Fitting an antibody to a nucleotidyltransferase-like protein

The surface this antibody covers, on a nucleotidyltransferase-like protein from Marinomonas, runs from an alanine-rich helix across to neighboring strands, mixing nonpolar patches with charged side chains. All structures and binding outcomes here are computed, not measured.

Target sequence: MIEADFGLTSAELEELDNIIQSFQEIESAMIFGSRAKGTFKSGSDIDIVISGKKVDHSVVIRLSNQLNEETTFPYFFDILDLDTIKSEAMLAHIAQYGRKIGNNS

Starting antibody Fv: VH: QVQLQQSGAELVRPGASVTLSCKASGYDFNEYSIHWVKQTPVHGLEWIGTIVPSSDYIAYNQKFKGKAILTAGKSSSTAYMELRSLTSEDSAVYYCTGIQDYLAYWGQGTLVTVSA VL: DVVMTQTPLSLPVSLGDQASISCRSSQSLDDLFSVNGIHWYLQKPGQSPNLLIYKTSERFSGVPDRFSGSGSGTDFTLKISRVEAEDLGVYFCSQRVLMVLTFGGGTKLEIK

Modelled complex:
């Protein structure tokens, strides 16, 4: 059975998790936004928030480049560092709808 | 200057409900969190729940789900907490506090006494 | 859920002493969606808690430089270099994971 979650196949989710795990700076990651709410359209971005003590702008850029330029995913990924989020409404959205990627995300 | 002004002390009977209020001023009430906290000598400070008035999301401590109901009047800049089905275990000082993850501003506290 | 454990529960001091208060989380905050680390508060008798330290080590406005905070992972410390009478009361730590807030059990700083 192929399970579509966030509009991704199980194989795609596993590949995403493996890529994120290759970044030792990343302690946890979540999908949020329209993909997590179930309101996405076929062209919707995949919004990911990452956290970790050593996560900085360079980690965000490196992960974004790998996901958007170095895979065959048909999606665009938008990567945010948790520590840069100032909006309480966005933090509430992540708490309500966000789902961890993998077991160590 | 930011202020959180709480409603006055309540003396209530077991089984009743009470609504506490927290009027905010000096900041954009709709864009920031209001947290509710219970204080007793036995348990110290316990987080009850959080509301962001511009959001439909309300976070509750599982211990207080069904006991506490959080709402907000956006135009009046007032947060509310209803405590239902009161028992002696609900006797406490209740604080509203905010306005982010670090709690720079605290109301003066509302004493609730549940007495038969 | 994250549990925050403070030690000691009571800390008797003489004025001018150095004091140190510990707050330990049941899970590493580096492994969680922790927002801005640990925050420290002082509640003086008859008052609401007052913020002292936020984001683990940042002093809030008006807080004397004798207060300092440090730590990471599971272990966090508040230090007072020279205790003064106005420092007496109950100290609490807090942390936040997304929208979930947790407090430590408190440490009473009192004159011996």

H: and L: mark the antibody's heavy and light chains, each numbered sequentially, and unprefixed residues belong to the target. Each mutant is built on the running best, initially the starting design.

We begin with H:Ser33→Tyr/L:Leu32→Gly. The serine hydrogen-bonds to Glu88, while the leucine only grazes Ser51. The predicted hold on the target is far looser, and no reliable binding arrangement emerges. Tyrosine may be too bulky for the serine's place, or glycine may slacken its loop.

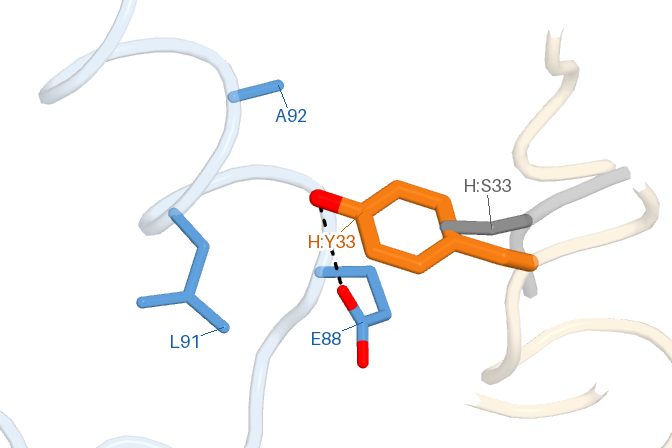
H:Ser33→Tyr near Glu88, Leu91 and Ala92, with the old side chain gray, the new one orange and target residues blue. These views use one predicted model apiece and draw its polar contacts as dashes; the text goes by what most predictions agree on, which may be fewer bonds.

L:Asp31→Tyr/L:Met99→Lys replaces an aspartate that sits near the like-charged Glu27 and makes a backbone hydrogen bond to Ser28, plus a methionine resting on Leu91, Ala92 and Ala95. With these swaps in, expected affinity is much lower. The complex cannot be placed confidently, possibly because charged lysine suits that nonpolar patch poorly.

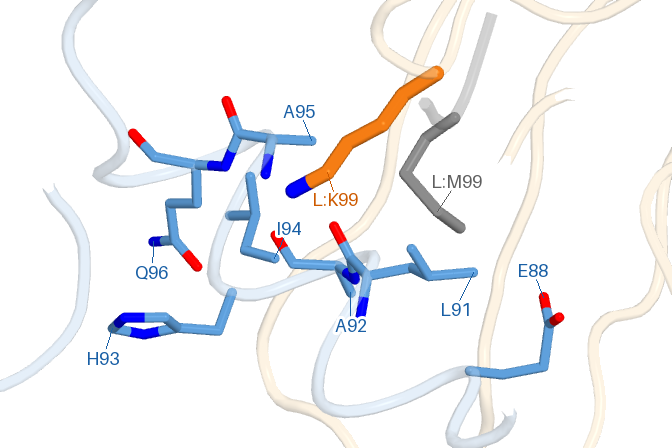
L:Met99→Lys laid onto the earlier design's pose, near Leu91, Ala92 and Ala95.

Next comes H:Ser55→Ala/H:Tyr57→Phe/L:Asp30→His. The serine brushes Ala92, the tyrosine covers Ala92, Ala95 and Gln96, and the aspartate meets Lys53. Computed binding is tighter, making this the running best. H:Ala55 now rests on Ala89, H:Phe57 keeps Ala92 and Gln96, and L:His30 spans Glu27 and Lys53. Elsewhere, H:Gln100 reaches Glu88 and L:Val35 reaches Leu82. Better nonpolar packing and one less acid near Glu27 could both contribute.

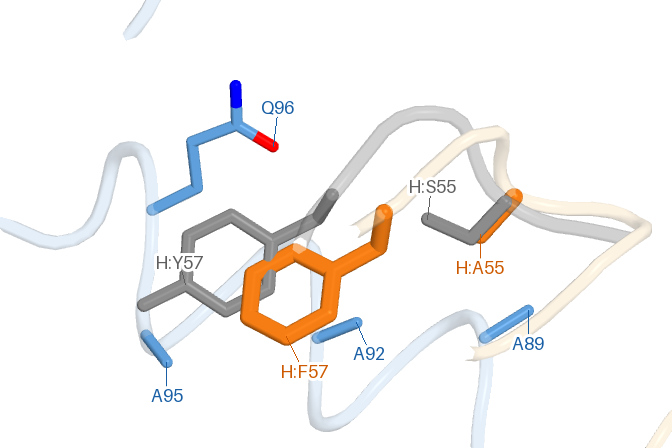
H:Tyr57→Phe and H:Ser55→Ala beside Ala89, Ala92, Ala95 and Gln96.

H:Gln100→His/L:Asp31→Lys/L:Met99→Leu alters the glutamine on Glu88, the aspartate near Glu27 and the methionine on Leu91, Ala92 and Ala95. The prediction is that binding is down. Neither histidine nor lysine engages firmly, and leucine misses Leu91. Thinner packing on the helix may outweigh the hydrogen bonds gained by L:Ser28 and L:His30.

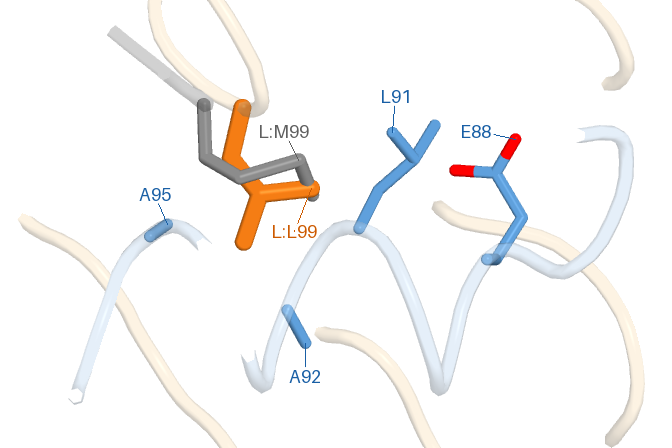
L:Met99→Leu with Glu88, Leu91, Ala92 and Ala95.

In H:Ser54→Ala/L:Leu98→Ile, the outgoing serine skims Ala89 and the leucine lies against Met30 and Ala95. Judged against the running best, predicted binding is greatly diminished. Alanine makes no lasting contact and isoleucine keeps only Ala95. Branching closer to the backbone may fit poorly, though these small contact losses hardly explain so large a drop.

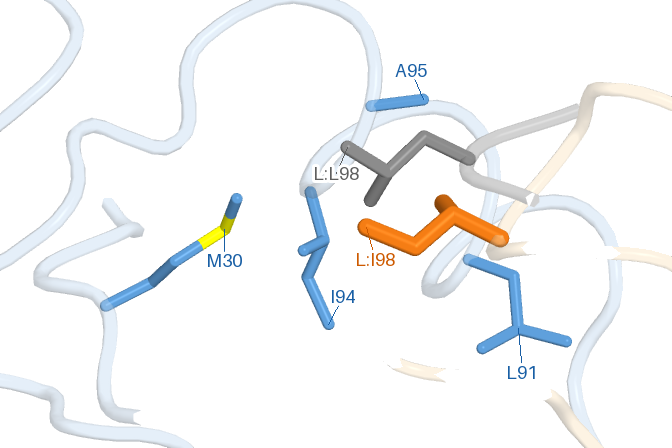
L:Leu98→Ile among Met30, Leu91, Ile94 and Ala95.

H:Tyr32→Met/L:Phe33→Ile/L:Leu98→Phe changes a tyrosine at the fringe of Glu88, a phenylalanine spread across Ser28, Ala29, Met30, Val49, Ser51 and Leu82, and the leucine on Met30 and Ala95. The modelled hold is looser. L:Ile33 reaches only Met30 and Leu82, while the other replacements keep their predecessors' contacts, so losing the broad ring over the strands is the likeliest cause.

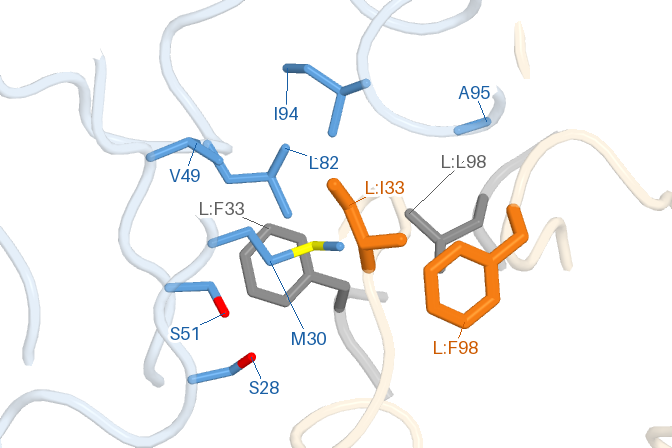
L:Phe33→Ile and L:Leu98→Phe with Ser28, Met30, Leu82 and Ala95.

L:Val35→Tyr enlarges a residue that leans on Leu82. Once it is in the sequence, expected affinity is about unchanged, and valine stays. Tyrosine lies against Ile85 and Leu91 and hydrogen-bonds to the Ile85 backbone, apparently an even trade.

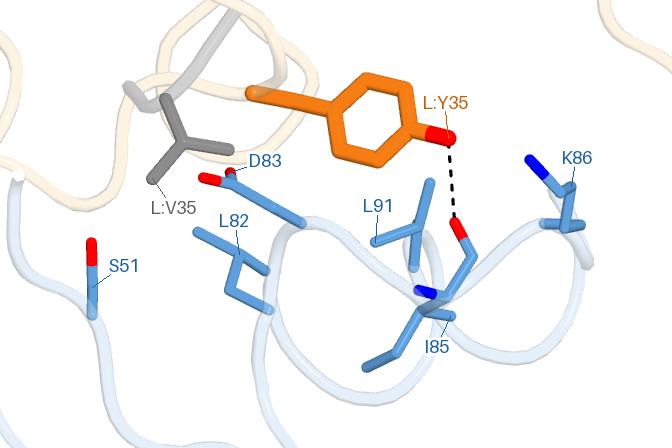
L:Val35→Tyr near Leu82, Ile85 and Leu91.

H:Phe57→Leu replaces the ring on Ala92 and Gln96. Computed binding is far weaker, with no dependable pose. Since leucine is also hydrophobic, the ring's reach or flat face probably matters against this helix.

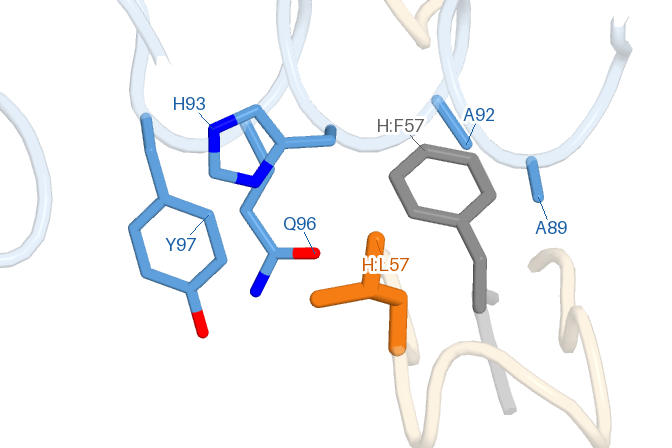
H:Phe57→Leu near Ala92, His93 and Gln96.

H:Ser33→Ala/H:Ile99→Arg/L:Phe33→Met involves the serine bonded to Glu88, an isoleucine just reaching that glutamate, and the ring over the strands. Predicted binding is sharply down. Methionine preserves most of the ring's contacts, but alanine cannot make the serine's hydrogen bond, arginine forms no salt bridge, and H:Gln100 leaves Glu88. Disruption around that glutamate seems the main cost.

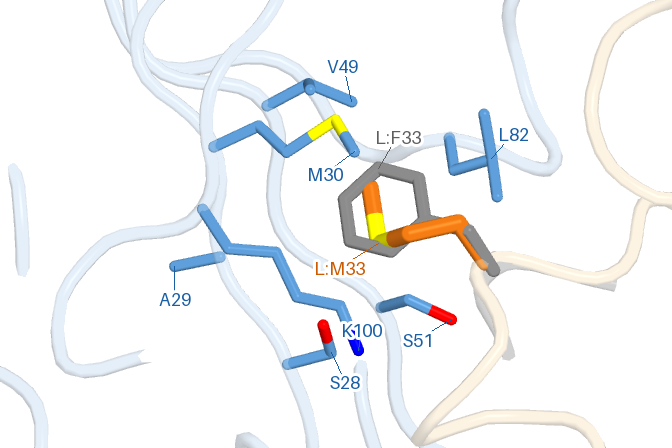
L:Phe33→Met with Ser28, Met30, Val49, Ser51 and Leu82.

H:Gln100→His/L:Asp31→Lys revisits the glutamine on Glu88 and the aspartate near Glu27. Against the running best, it confers essentially no predicted change and is set aside. Lysine contacts Glu27 and makes a backbone hydrogen bond to Ser28, while histidine scarcely reaches Glu88, so gain and loss may cancel. The earlier mutant containing this pair differed only by L:Met99→Leu, which implicates leucine in that setting.

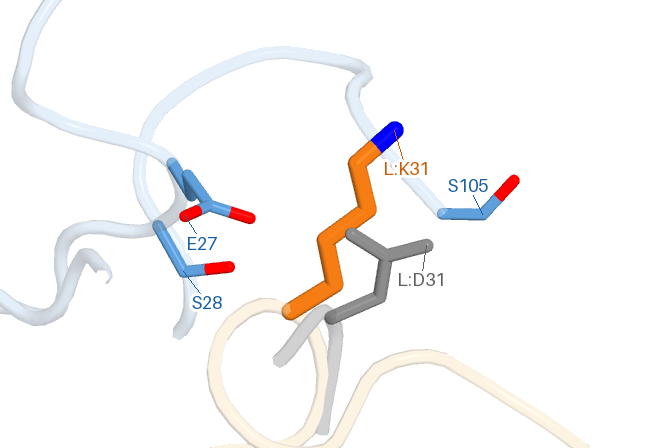
L:Asp31→Lys with Glu27, Ser28 and Ser105.

H:Asp101→Gly/L:Asp31→Lys replaces two acids. The first has no stable contact now, though it began close to Glu88, and the second neighbors Glu27. The predicted hold is tighter, and both swaps carry forward. Glycine grazes Glu88, lysine meets Ser105, and new backbone hydrogen bonds link L:His30 to Ser28 and L:Asn36 to Asp83. Reduced charge repulsion is a plausible reason, though neither swap is tested alone.

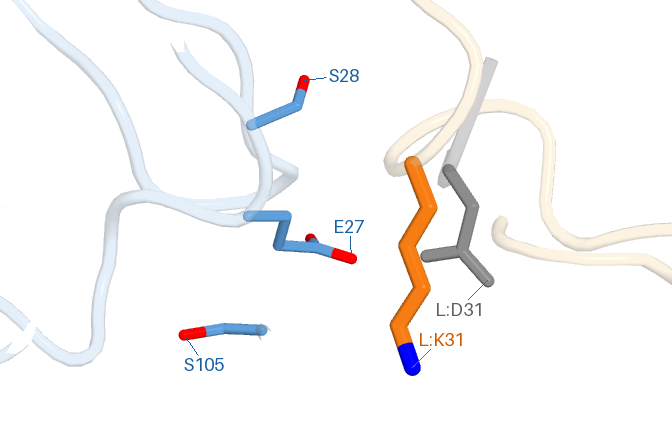
L:Asp31→Lys in this mutant, beside Glu27, Ser28 and Ser105.

H:Ser33→Arg puts a positive charge where serine nestles against Glu88 and hydrogen-bonds to it. With arginine in place, expected affinity is much lower, and no convincing complex forms. The charges are complementary, but there is probably too little room for so long a side chain.

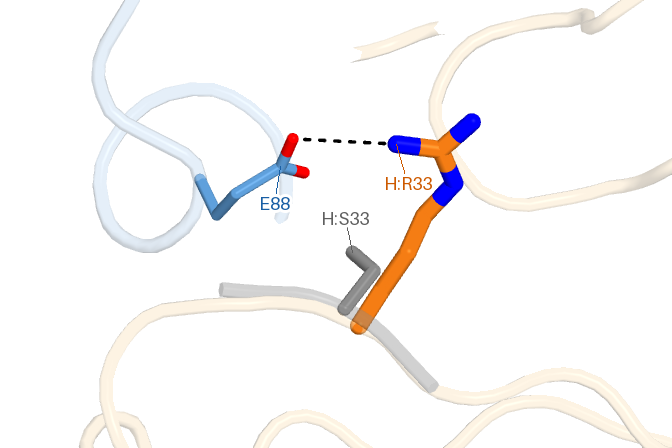
H:Ser33→Arg beside Glu88.

L:Met99→Leu now appears alone, replacing the methionine on Leu91, Ala92 and Ala95. Computed binding is essentially unaltered, so methionine remains. This time leucine keeps Leu91 and gives up Ala95, which H:Phe57 picks up. That continued coverage may explain why this background tolerates it.

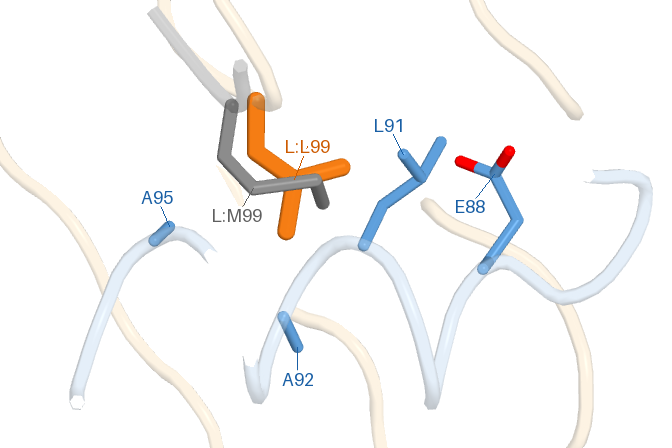
L:Met99→Leu facing Glu88, Leu91, Ala92 and Ala95.

H:Glu31→Arg/L:Val35→Gly/L:Met99→Gln changes a glutamate skirting Glu88, the valine now on Leu82 and Leu91, and that same methionine. Relative to the running best, modelled binding is greatly diminished, and the pose is uncertain. Stripping two nonpolar side chains from around Leu91 could be responsible, although arginine may share the blame.

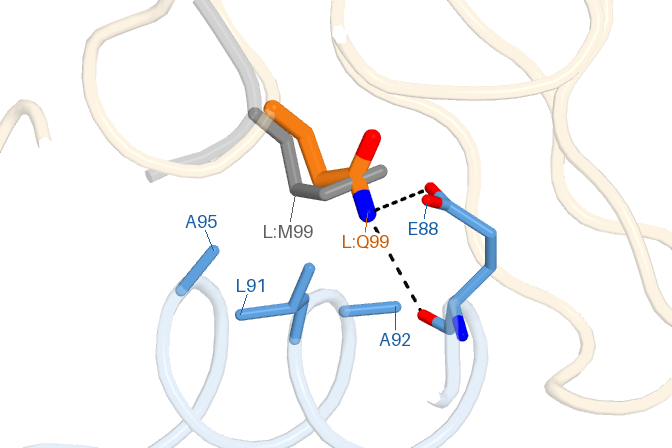
L:Met99→Gln with Glu88, Leu91, Ala92 and Ala95.

H:Ser54→Met/H:Phe57→Met replaces the serine brushing Ala89 and the ring on Ala92. The predicted hold is looser. Both methionines keep those partners, so the contacts offer no clear explanation. A flexible chain may simply cover the helix less well than a rigid ring.

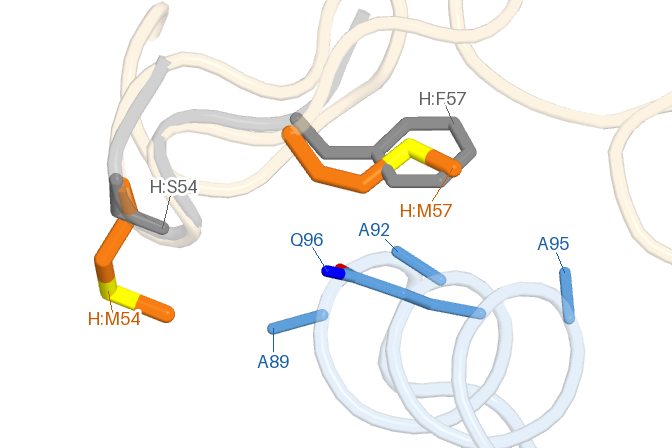
H:Phe57→Met and H:Ser54→Met near Ala89, Ala92, Ala95 and Gln96.

L:Leu32→Ile reshapes a residue with no lasting target contact. Once it is in, expected affinity is higher, giving a new running best. Isoleucine makes no steady contact either, but L:His30 gains hydrogen bonds to Ser51 and the Gly52 backbone, and L:Leu98 reaches Ile94, while L:Val35 leaves Leu91. The benefit looks indirect, perhaps through the loop's shape.

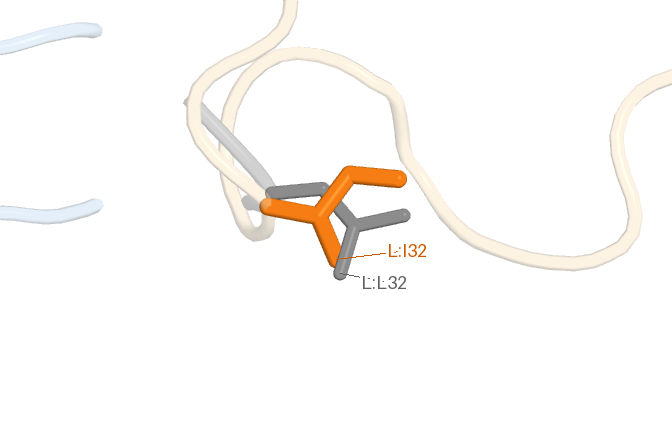
L:Leu32→Ile, with no target residue close enough to draw.

H:Phe57→Tyr restores the original hydroxyl to the ring on Ala92. Computed binding is about the same, and phenylalanine is retained. Tyrosine touches Ala92 and Gln96, suggesting that either ring serves and that the earlier gain involving this position owed more to its companion swaps.

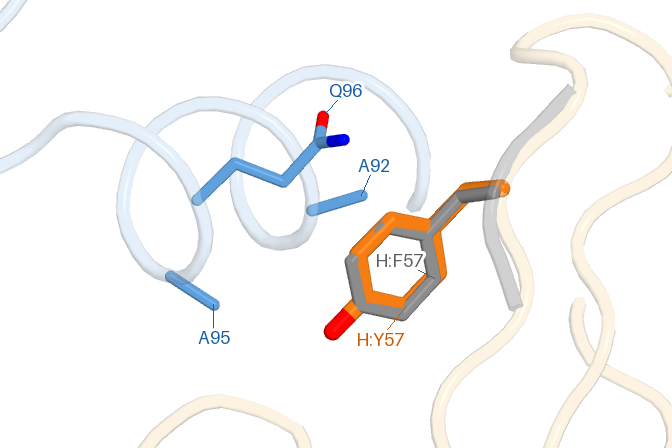
H:Phe57→Tyr beside Ala92, Ala95 and Gln96.

L:Ser28→Thr adds a methyl group to a residue that only skims Glu27. Predicted binding is roughly flat, so serine stays. Threonine remains just as peripheral. L:His30 and L:Lys31 gain hydrogen bonds to the target's backbone while L:Leu98 loses Ile94, apparently with little net effect.

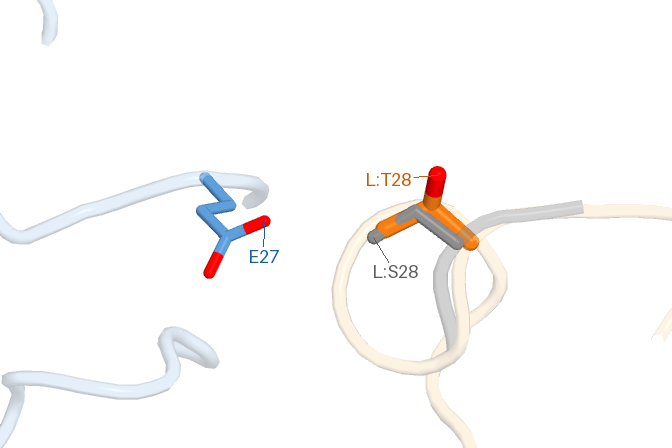
L:Ser28→Thr beside Glu27.

The best design overall carries H:Ser55→Ala/H:Tyr57→Phe/H:Asp101→Gly/L:Asp30→His/L:Asp31→Lys/L:Leu32→Ile. It is predicted to bind far better than the start, with a confidently modelled interface.

Final sequence: VH: QVQLQQSGAELVRPGASVTLSCKASGYDFNEYSIHWVKQTPVHGLEWIGTIVPSADFIAYNQKFKGKAILTAGKSSSTAYMELRSLTSEDSAVYYCTGIQGYLAYWGQGTLVTVSA VL: DVVMTQTPLSLPVSLGDQASISCRSSQSLHKIFSVNGIHWYLQKPGQSPNLLIYKTSERFSGVPDRFSGSGSGTDFTLKISRVEAEDLGVYFCSQRVLMVLTFGGGTKLEIK

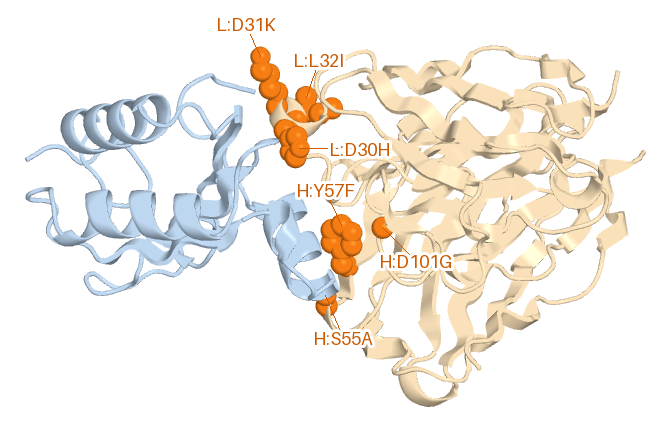
The final complex, with the target pale blue, the antibody pale orange and side chains that differ from the start as orange spheres.

The predictions favor a binder that holds Glu88 with a small hydrogen-bond donor, H:Ser33, alongside a salt bridge from L:Arg96 and packing from H:Val52 and H:Gln100. Along the helix, they favor an aromatic ring at H:57 over Ala92 and nonpolar cover from H:Ala55, L:Leu98 and L:Met99. On the strand side, L:Phe33 supplies a broad ring over Met30 and its neighbors, L:His30 hydrogen-bonds around Ser51, and L:Ile32 seems to help indirectly. There is some latitude at L:35, which accepts valine or tyrosine, and at L:28, which accepts serine or threonine.

The clearest things to avoid are arginine at H:33 and leucine at H:57. Combined swaps also argue, less directly, against acids facing Glu27 and Glu88, polar residues at L:99, and losing the ring at L:33. In these models, the target rewards a less acidic partner that keeps its aromatic rings and its close fit around Glu88.